# Fitting a minibinder to a bacterial DUF488 protein

Let's begin with the surface our binder covers. It belongs to a bacterial DUF488 family protein and is mostly helical, with loops at its edges and hydrophobic side chains set among charged ones.

Here is the target: MAVAVKRAYAPVQAGDGYRVLVDRLWPRGVARDQLGIDEWRREAAPSEGLRRAFHAGAMTWGEFRRAYLAELKARRDELRRLAARARQGRLTLVFAARDERHNNAVVLMQYLKMLGAE

And here is our starting minibinder, 82 residues long: MTLGEELKEKLKELIPENYKKRMEILYSMVETLVEDDSAEELIDKFYGLFDIVHEELNGMSEERAKKIKEIAKEVIKEYVNR

Co-folded model of the target and the binder:
Amino acid sequence: MAVAVKRAYAPVQAGDGYRVLVDRLWPRGVARDQLGIDEWRREAAPSEGLRRAFHAGAMTWGEFRRAYLAELKARRDELRRLAARARQGRLTLVFAARDERHNNAVVLMQYLKMLGAE
Amino acid sequence: MTLGEELKEKLKELIPENYKKRMEILYSMVETLVEDDSAEELIDKFYGLFDIVHEELNGMSEERAKKIKEIAKEVIKEYVNR
Repeated sequence: MAVAVKRAYAPVQAGDGYRVLVDRLWPRGVARDQLGIDEWRREAAPSEGLRRAFHAGAMTWGEFRRAYLAELKARRDELRRLAARARQGRLTLVFAARDERHNNAVVLMQYLKMLGAE
Repeated sequence: MTLGEELKEKLKELIPENYKKRMEILYSMVETLVEDDSAEELIDKFYGLFDIVHEELNGMSEERAKKIKEIAKEVIKEYVNR
């Protein structure tokens, strides 16, 4: 698998490959050297308004996914390059959300796979 | 058959060769969440992901793309309602 997601609070493993934090905010209670990320790509995170709306319960998961995918499409050229990197080695998207199934990293992983990351 | 297998079987004659690899991944992703998502959520996911693939590859007419979506919608609805 070229692209994976992993919670920020889970142990860092050698098999994670290139680790990218994809949240707008730094995970609470995690020191920088403890998180072990290679890159903080804040601009790939959902906009603050979208994040707030989803966490406040103002939109369903499907509504969030659609809106976030639209935001990602605006960054397609940048994300196509990230997808190309993932074809050459493991890419792990790091996120803080407690819900491991319905979060921004999962949507970003799906987008990268559709761009060819596999 | 799984949802991914049904989607693949029903759509195979409509999917151009250069789409097949990405469509296989798409079927797998839609299949993985069947237990957690409603039919409407799965349909929305298929549409969103397929649009990304189609926009990136631009290898079929809009009429064919629409037909693929309509077939996928019916397959997902039938699968979830079993």

Every structure and outcome here is computed, and none is measured in an experiment. Mutations are always in the binder, and each mutant is built on, and compared with, the best design so far.

## 1. T32D

Our first position is T32, in the binder's second helix, where it grazes target R101. Here is the prediction for T32D: binding is roughly flat. The aspartate finds no lasting partner, so probably little is gained or lost. We keep the starting design.

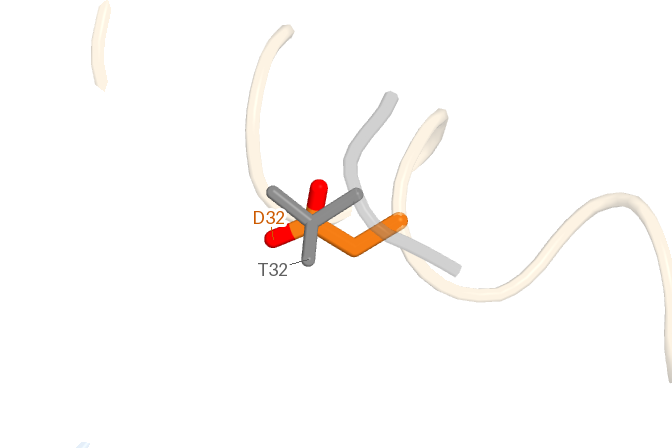
T32D is shown with the old side chain gray and the new one orange; target residues, blue in close-ups, are too distant to appear here. In every panel, a dashed line is a polar contact in that particular model; only those that persist from model to model count as bonds in the text.

## 2. E41Q

In the binder's third helix, E41 brushes target R65. With E41Q, the binder is predicted to grip the target worse. The glutamine only skims target T60 and G62, and two salt bridges disappear: binder D36 to target R101, and binder D44 to target R65. The cost may therefore be indirect.

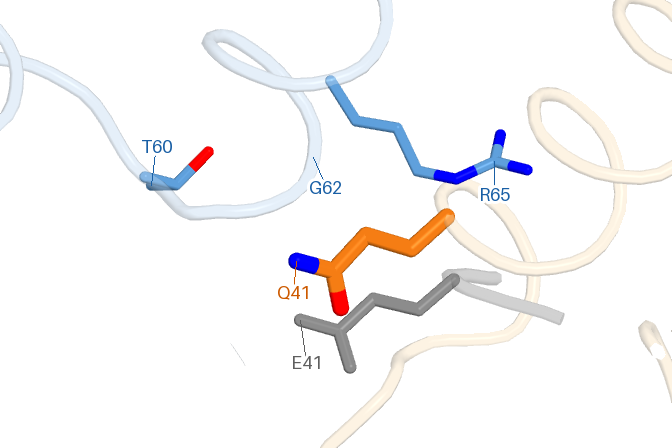
E41Q is shown with target T60, G62 and R65.

## 3. K21H+E55K+E56I

All three original residues form salt bridges: binder K21 with target E118, E55 with target K73 and R76, and E56 with target R80. In this model, the trio appears to leave the binder far worse at binding. No reliable pose emerges. Losing complementary charges is a plausible cause, but we cannot single out one mutation.

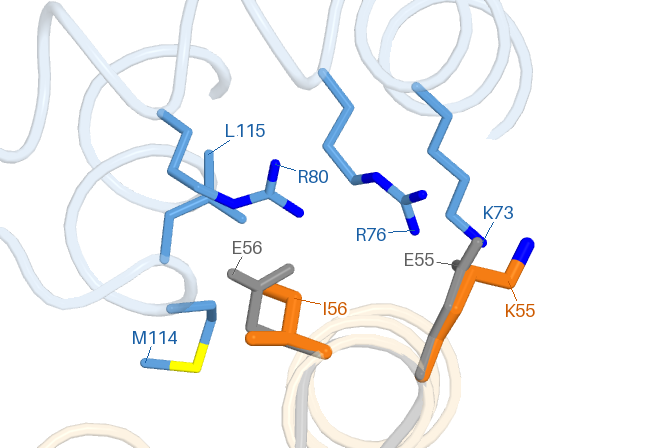
E56I and E55K are laid onto the earlier pose, near target K73, R76 and R80.

## 4. I25R

Binder I25 rests against target K113, M114 and E118. For I25R, predicted binding is lower. The arginine hydrogen-bonds to the backbone of target K113 and A117, but the old packing goes, and binder K21 loses its hold on target E118. The new bonds apparently fail to repay those losses.

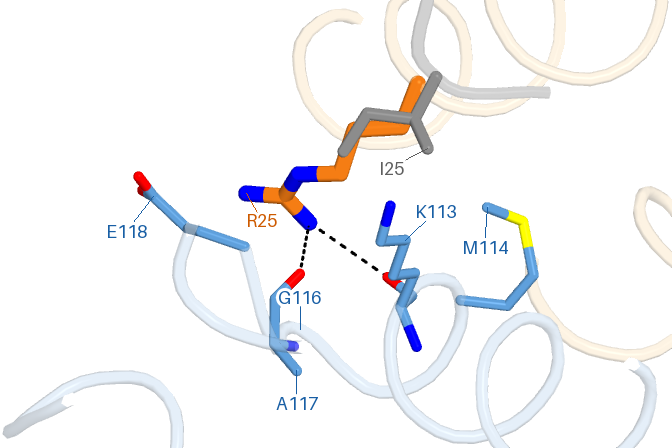
I25R appears with target K113, M114, A117 and E118.

## 5. E56Y

Now binder E56, the salt-bridge partner of target R80, changes alone. Introduced into the best design so far, E56Y produces a large loss in predicted binding. The binder's placement becomes uncertain, but a reasonable guess is that a neutral ring cannot replace a carboxylate beside arginine.

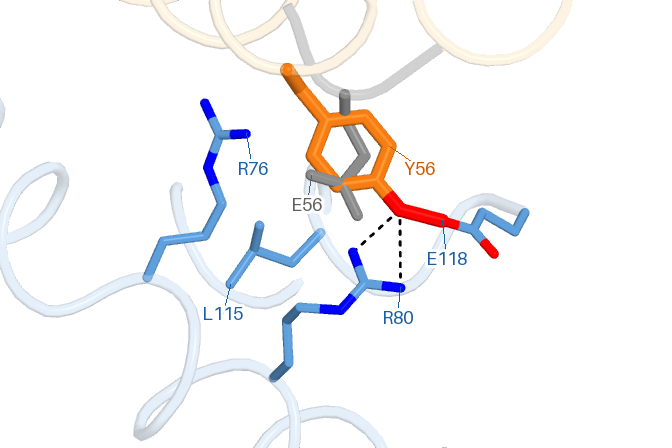
E56Y is drawn with target R76, R80, L115 and E118.

## 6. L26V

Binder L26 leans on target M114. The computed binding verdict for L26V: worsened. We have no trustworthy pose to inspect, though valine is shorter than leucine and may fail to reach the methionine.

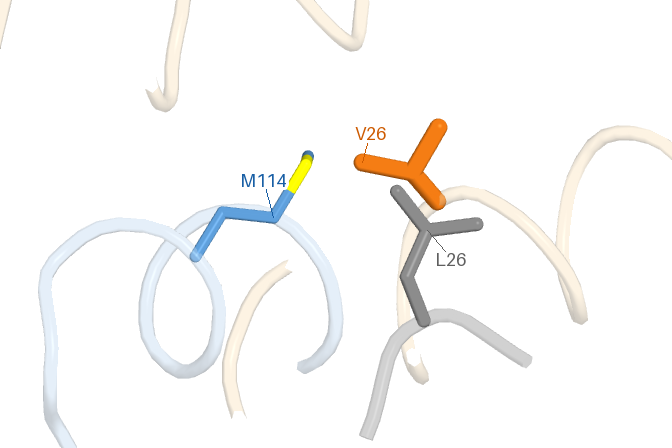
L26V is shown beside target M114.

## 7. I52L

Binder I52 nestles among target L69, Y111 and M114. Here is the call for I52L: predicted binding is down. The new contacts are uncertain. Leucine is the same size as isoleucine but branches differently, which suggests that this patch is sensitive to shape.

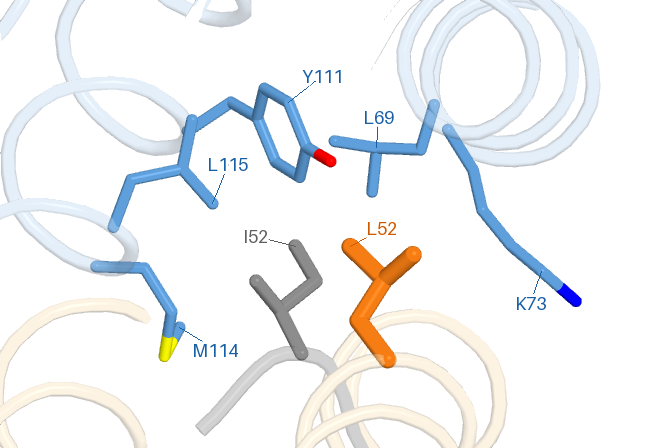
I52L appears with target L69, Y111, M114 and their neighbors.

## 8. I15F+R22A+D44E

Binder I15 lies in a loop, without a stable target contact. Binder R22 hydrogen-bonds to the backbone of target M114, while binder D44 pairs with target R65 and R66. With these mutations, the modelled grip is far worse. No dependable pose results, so the lost arginine, the longer acid and the bulkier loop residue all remain suspects.

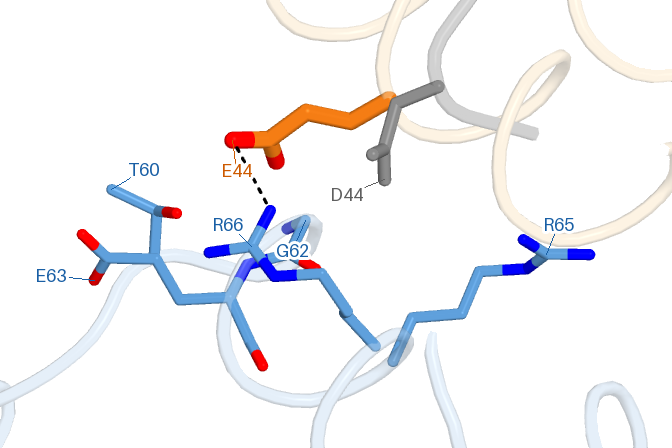
D44E is drawn with target residues including R65 and R66.

## 9. K21S+K45L+E55K

Binder K45 lies against target R65, while binder K21 and E55 make their salt bridges to target E118 and to target K73 and R76, respectively. In this model, the combination appears to leave the binder worse at binding. Its position is unresolved. A lysine at 55 could repel the basic residues opposite, although this mutant does not isolate that effect.

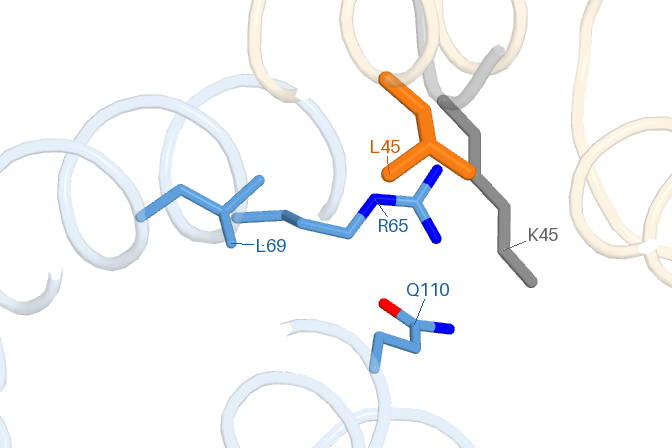
K45L is shown with target R65, L69 and Q110.

## 10. L49I

Binder L49 presses against target Q110 and M114. For L49I, predicted binding is much lower, and no convincing pose emerges. Branching closer to the backbone may spoil the fit or suit the helix less well. We are still carrying the starting design.

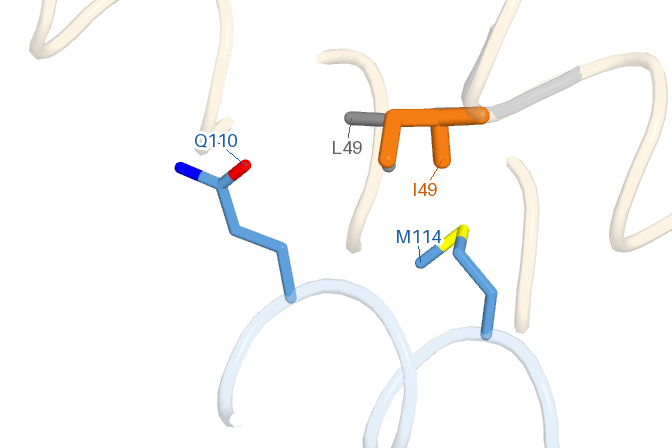
L49I is laid onto the earlier pose, beside target Q110 and M114.

## 11. L33Y

Back in the second helix, binder L33 makes only glancing contact with target R101. Introduced into the best design so far, L33Y produces a large gain in predicted binding, and we carry it forward.

The tyrosine lies against target R101 and H102 and hydrogen-bonds to the R101 backbone. Nearby, the backbone of binder T32 bonds to target R101, and binder D37 to target H102, although binder D44 loses its bridge to target R65. Tyrosine offers both a broad ring and a polar tip, which probably lets it anchor this target loop.

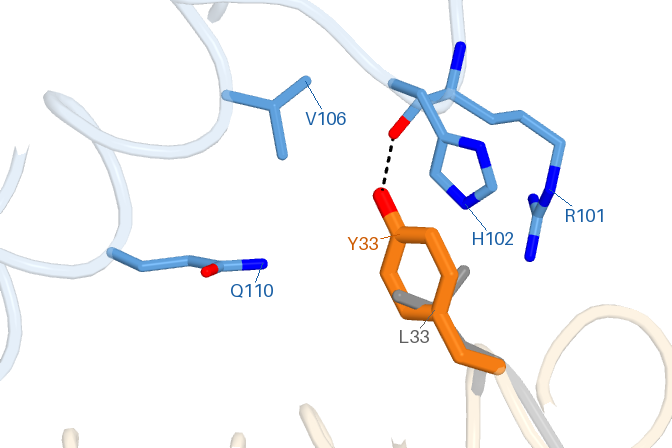
L33Y appears with target R101, H102, V106 and Q110.

## 12. E56P

Binder E56 now touches target L115 as well as pairing with target R80. The computed binding verdict for E56P: greatly worsened. There is no reliable pose. As with isoleucine and tyrosine here, the negative charge is gone, and proline may also distort the helix.

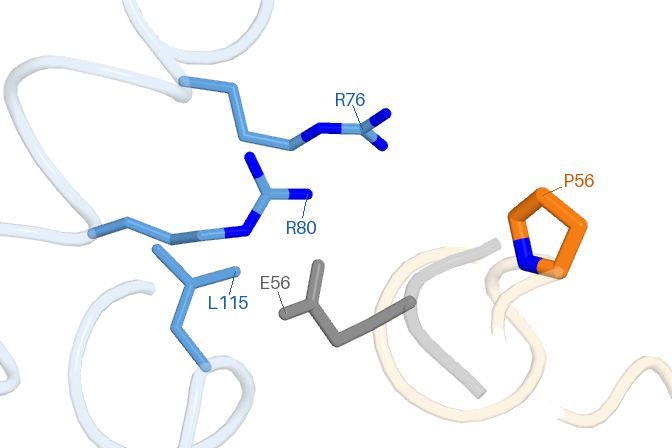
E56P is laid onto the earlier pose, near target R76, R80 and L115.

## 13. M29F

Binder M29 sits against target Q110, K113 and M114. Here is the prediction for M29F: binding is up. Phenylalanine keeps those partners and adds target M109. Meanwhile, binder I52 gains target L115, and binder I25 loses target E118. The rigid ring likely covers this helical surface more fully, and we keep it alongside L33Y.

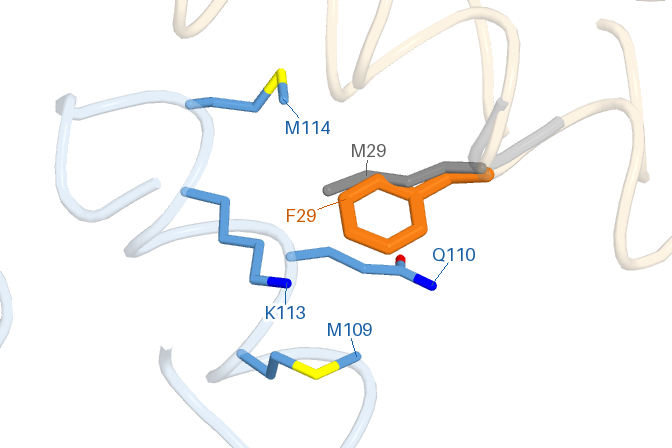
M29F is drawn with target M109, Q110, K113 and M114.

## 14. K21E+D44L+I52F

Binder K21 pairs with target E118, binder D44 pairs with target R66, and binder I52 contacts target Y111, M114 and L115. With these mutations, the binder is expected to grip far worse. It cannot be placed with confidence. Charge reversal, a lost salt bridge and crowding by the ring could each contribute.

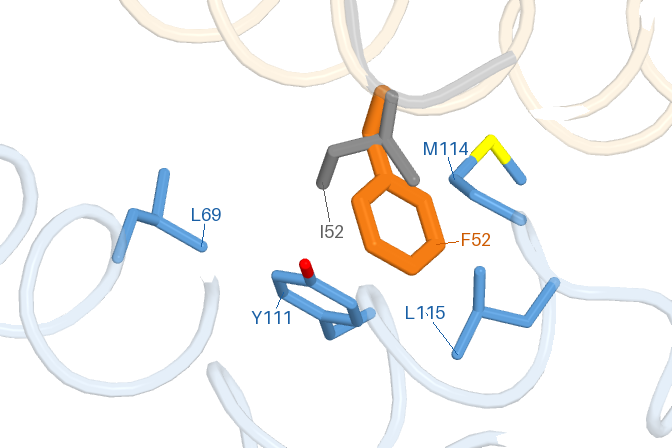
I52F is laid onto the earlier pose, among target L69, Y111, M114 and L115.

## 15. I25K+K45T+G48I

Binder I25 rests on target K113 and M114. Binder K45 lies against the similarly charged target R65, and binder G48 scarcely reaches target L69. In this model, the combination appears to leave the binder better at binding, so all three mutations stay.

Binder K25 contacts target K113, hydrogen-bonds to the backbone of target A117, and takes over the bridge to target E118 from binder K21. Binder T45 hydrogen-bonds to target R65, while binder I48 fits against target R66 and L69. The binder's rings adjust too: F29 trades target M109 and K113 for R65, and Y33 gains target W61. Relieved repulsion and a filled gap may both help, but we cannot divide the credit.

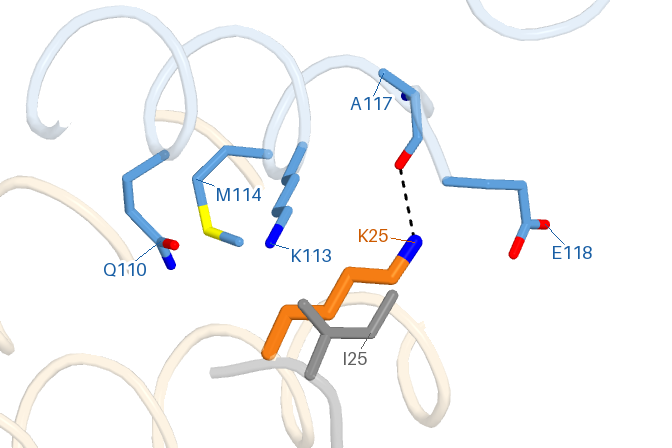
I25K is shown with target Q110, K113, M114, A117 and E118.

## 16. K25D+F29W+E55R

Binder K25 bridges to target E118, binder F29 lies against target R65 and Q110, and binder E55 pairs with target K73. For this mutant, predicted binding is much lower, and we set it aside.

The tryptophan touches target W61, R65, V106, V107 and Q110. However, binder D25 gives up target A117 and E118, and binder R55 loses target K73 and sits near the positive target R76. Binder K21 regains its bridge, while binder E41 loses target T60 and G62. Mismatched charges may outweigh the broader packing, though the tryptophan could itself be harmful.

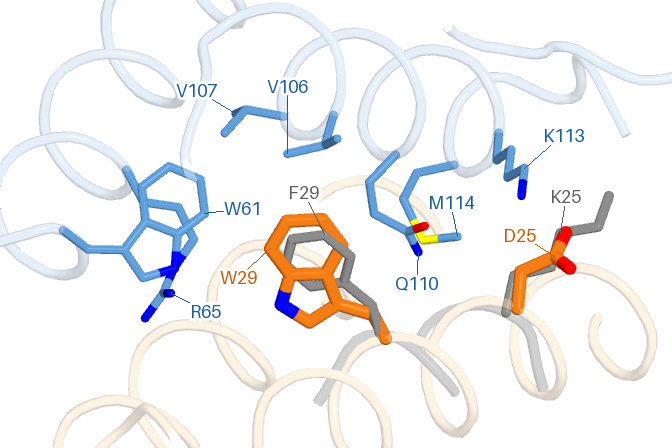
K25D and F29W appear with target residues including W61, R65, Q110 and K113.

## What this target wants from a binder

The best design overall carries I25K+M29F+L33Y+K45T+G48I. It has a confidently modelled interface and is predicted to bind far better than the start.

Here is its sequence: MTLGEELKEKLKELIPENYKKRMEKLYSFVETYVEDDSAEELIDTFYILFDIVHEELNGMSEERAKKIKEIAKEVIKEYVNR

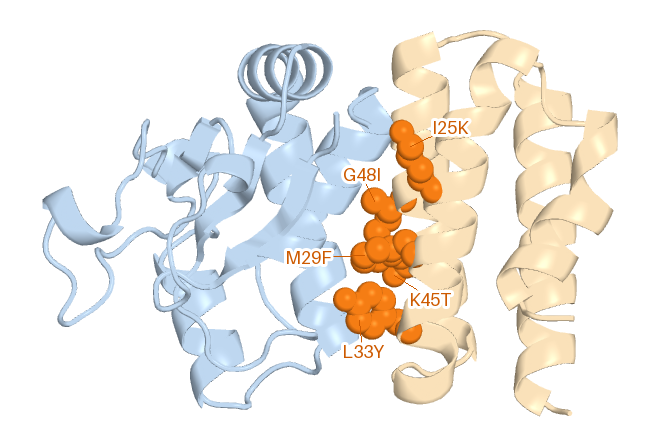
The final complex shows the target in pale blue and the binder in pale orange, with mutated side chains as orange spheres.

So what do the predictions favor? The clearest gains come from aromatic residues on the binder's second helix: tyrosine at 33, against the target loop holding R101 and H102, and phenylalanine at 29, beside target Q110.

Around target M114, they favor keeping the binder's hydrophobic L26, L49, I52 and V53, with R22 bonding to the target backbone. Even the conservative L26V, L49I and I52L lower predicted binding.

As a group, they favor lysine at binder position 25 near target E118, a small neutral polar residue at 45 beside target R65, and a hydrophobic residue at 48 over target L69.

Finally, they favor acids facing the target's basic residues, as binder D36, D37, D44 and E55 do. Binder E41 and E56 also look worth keeping, although E56 has no steady contact in the final model. The predictions argue against neutralizing those two, against arginine at 25 and, on the evidence of combined mutations only, against positive charge at 55.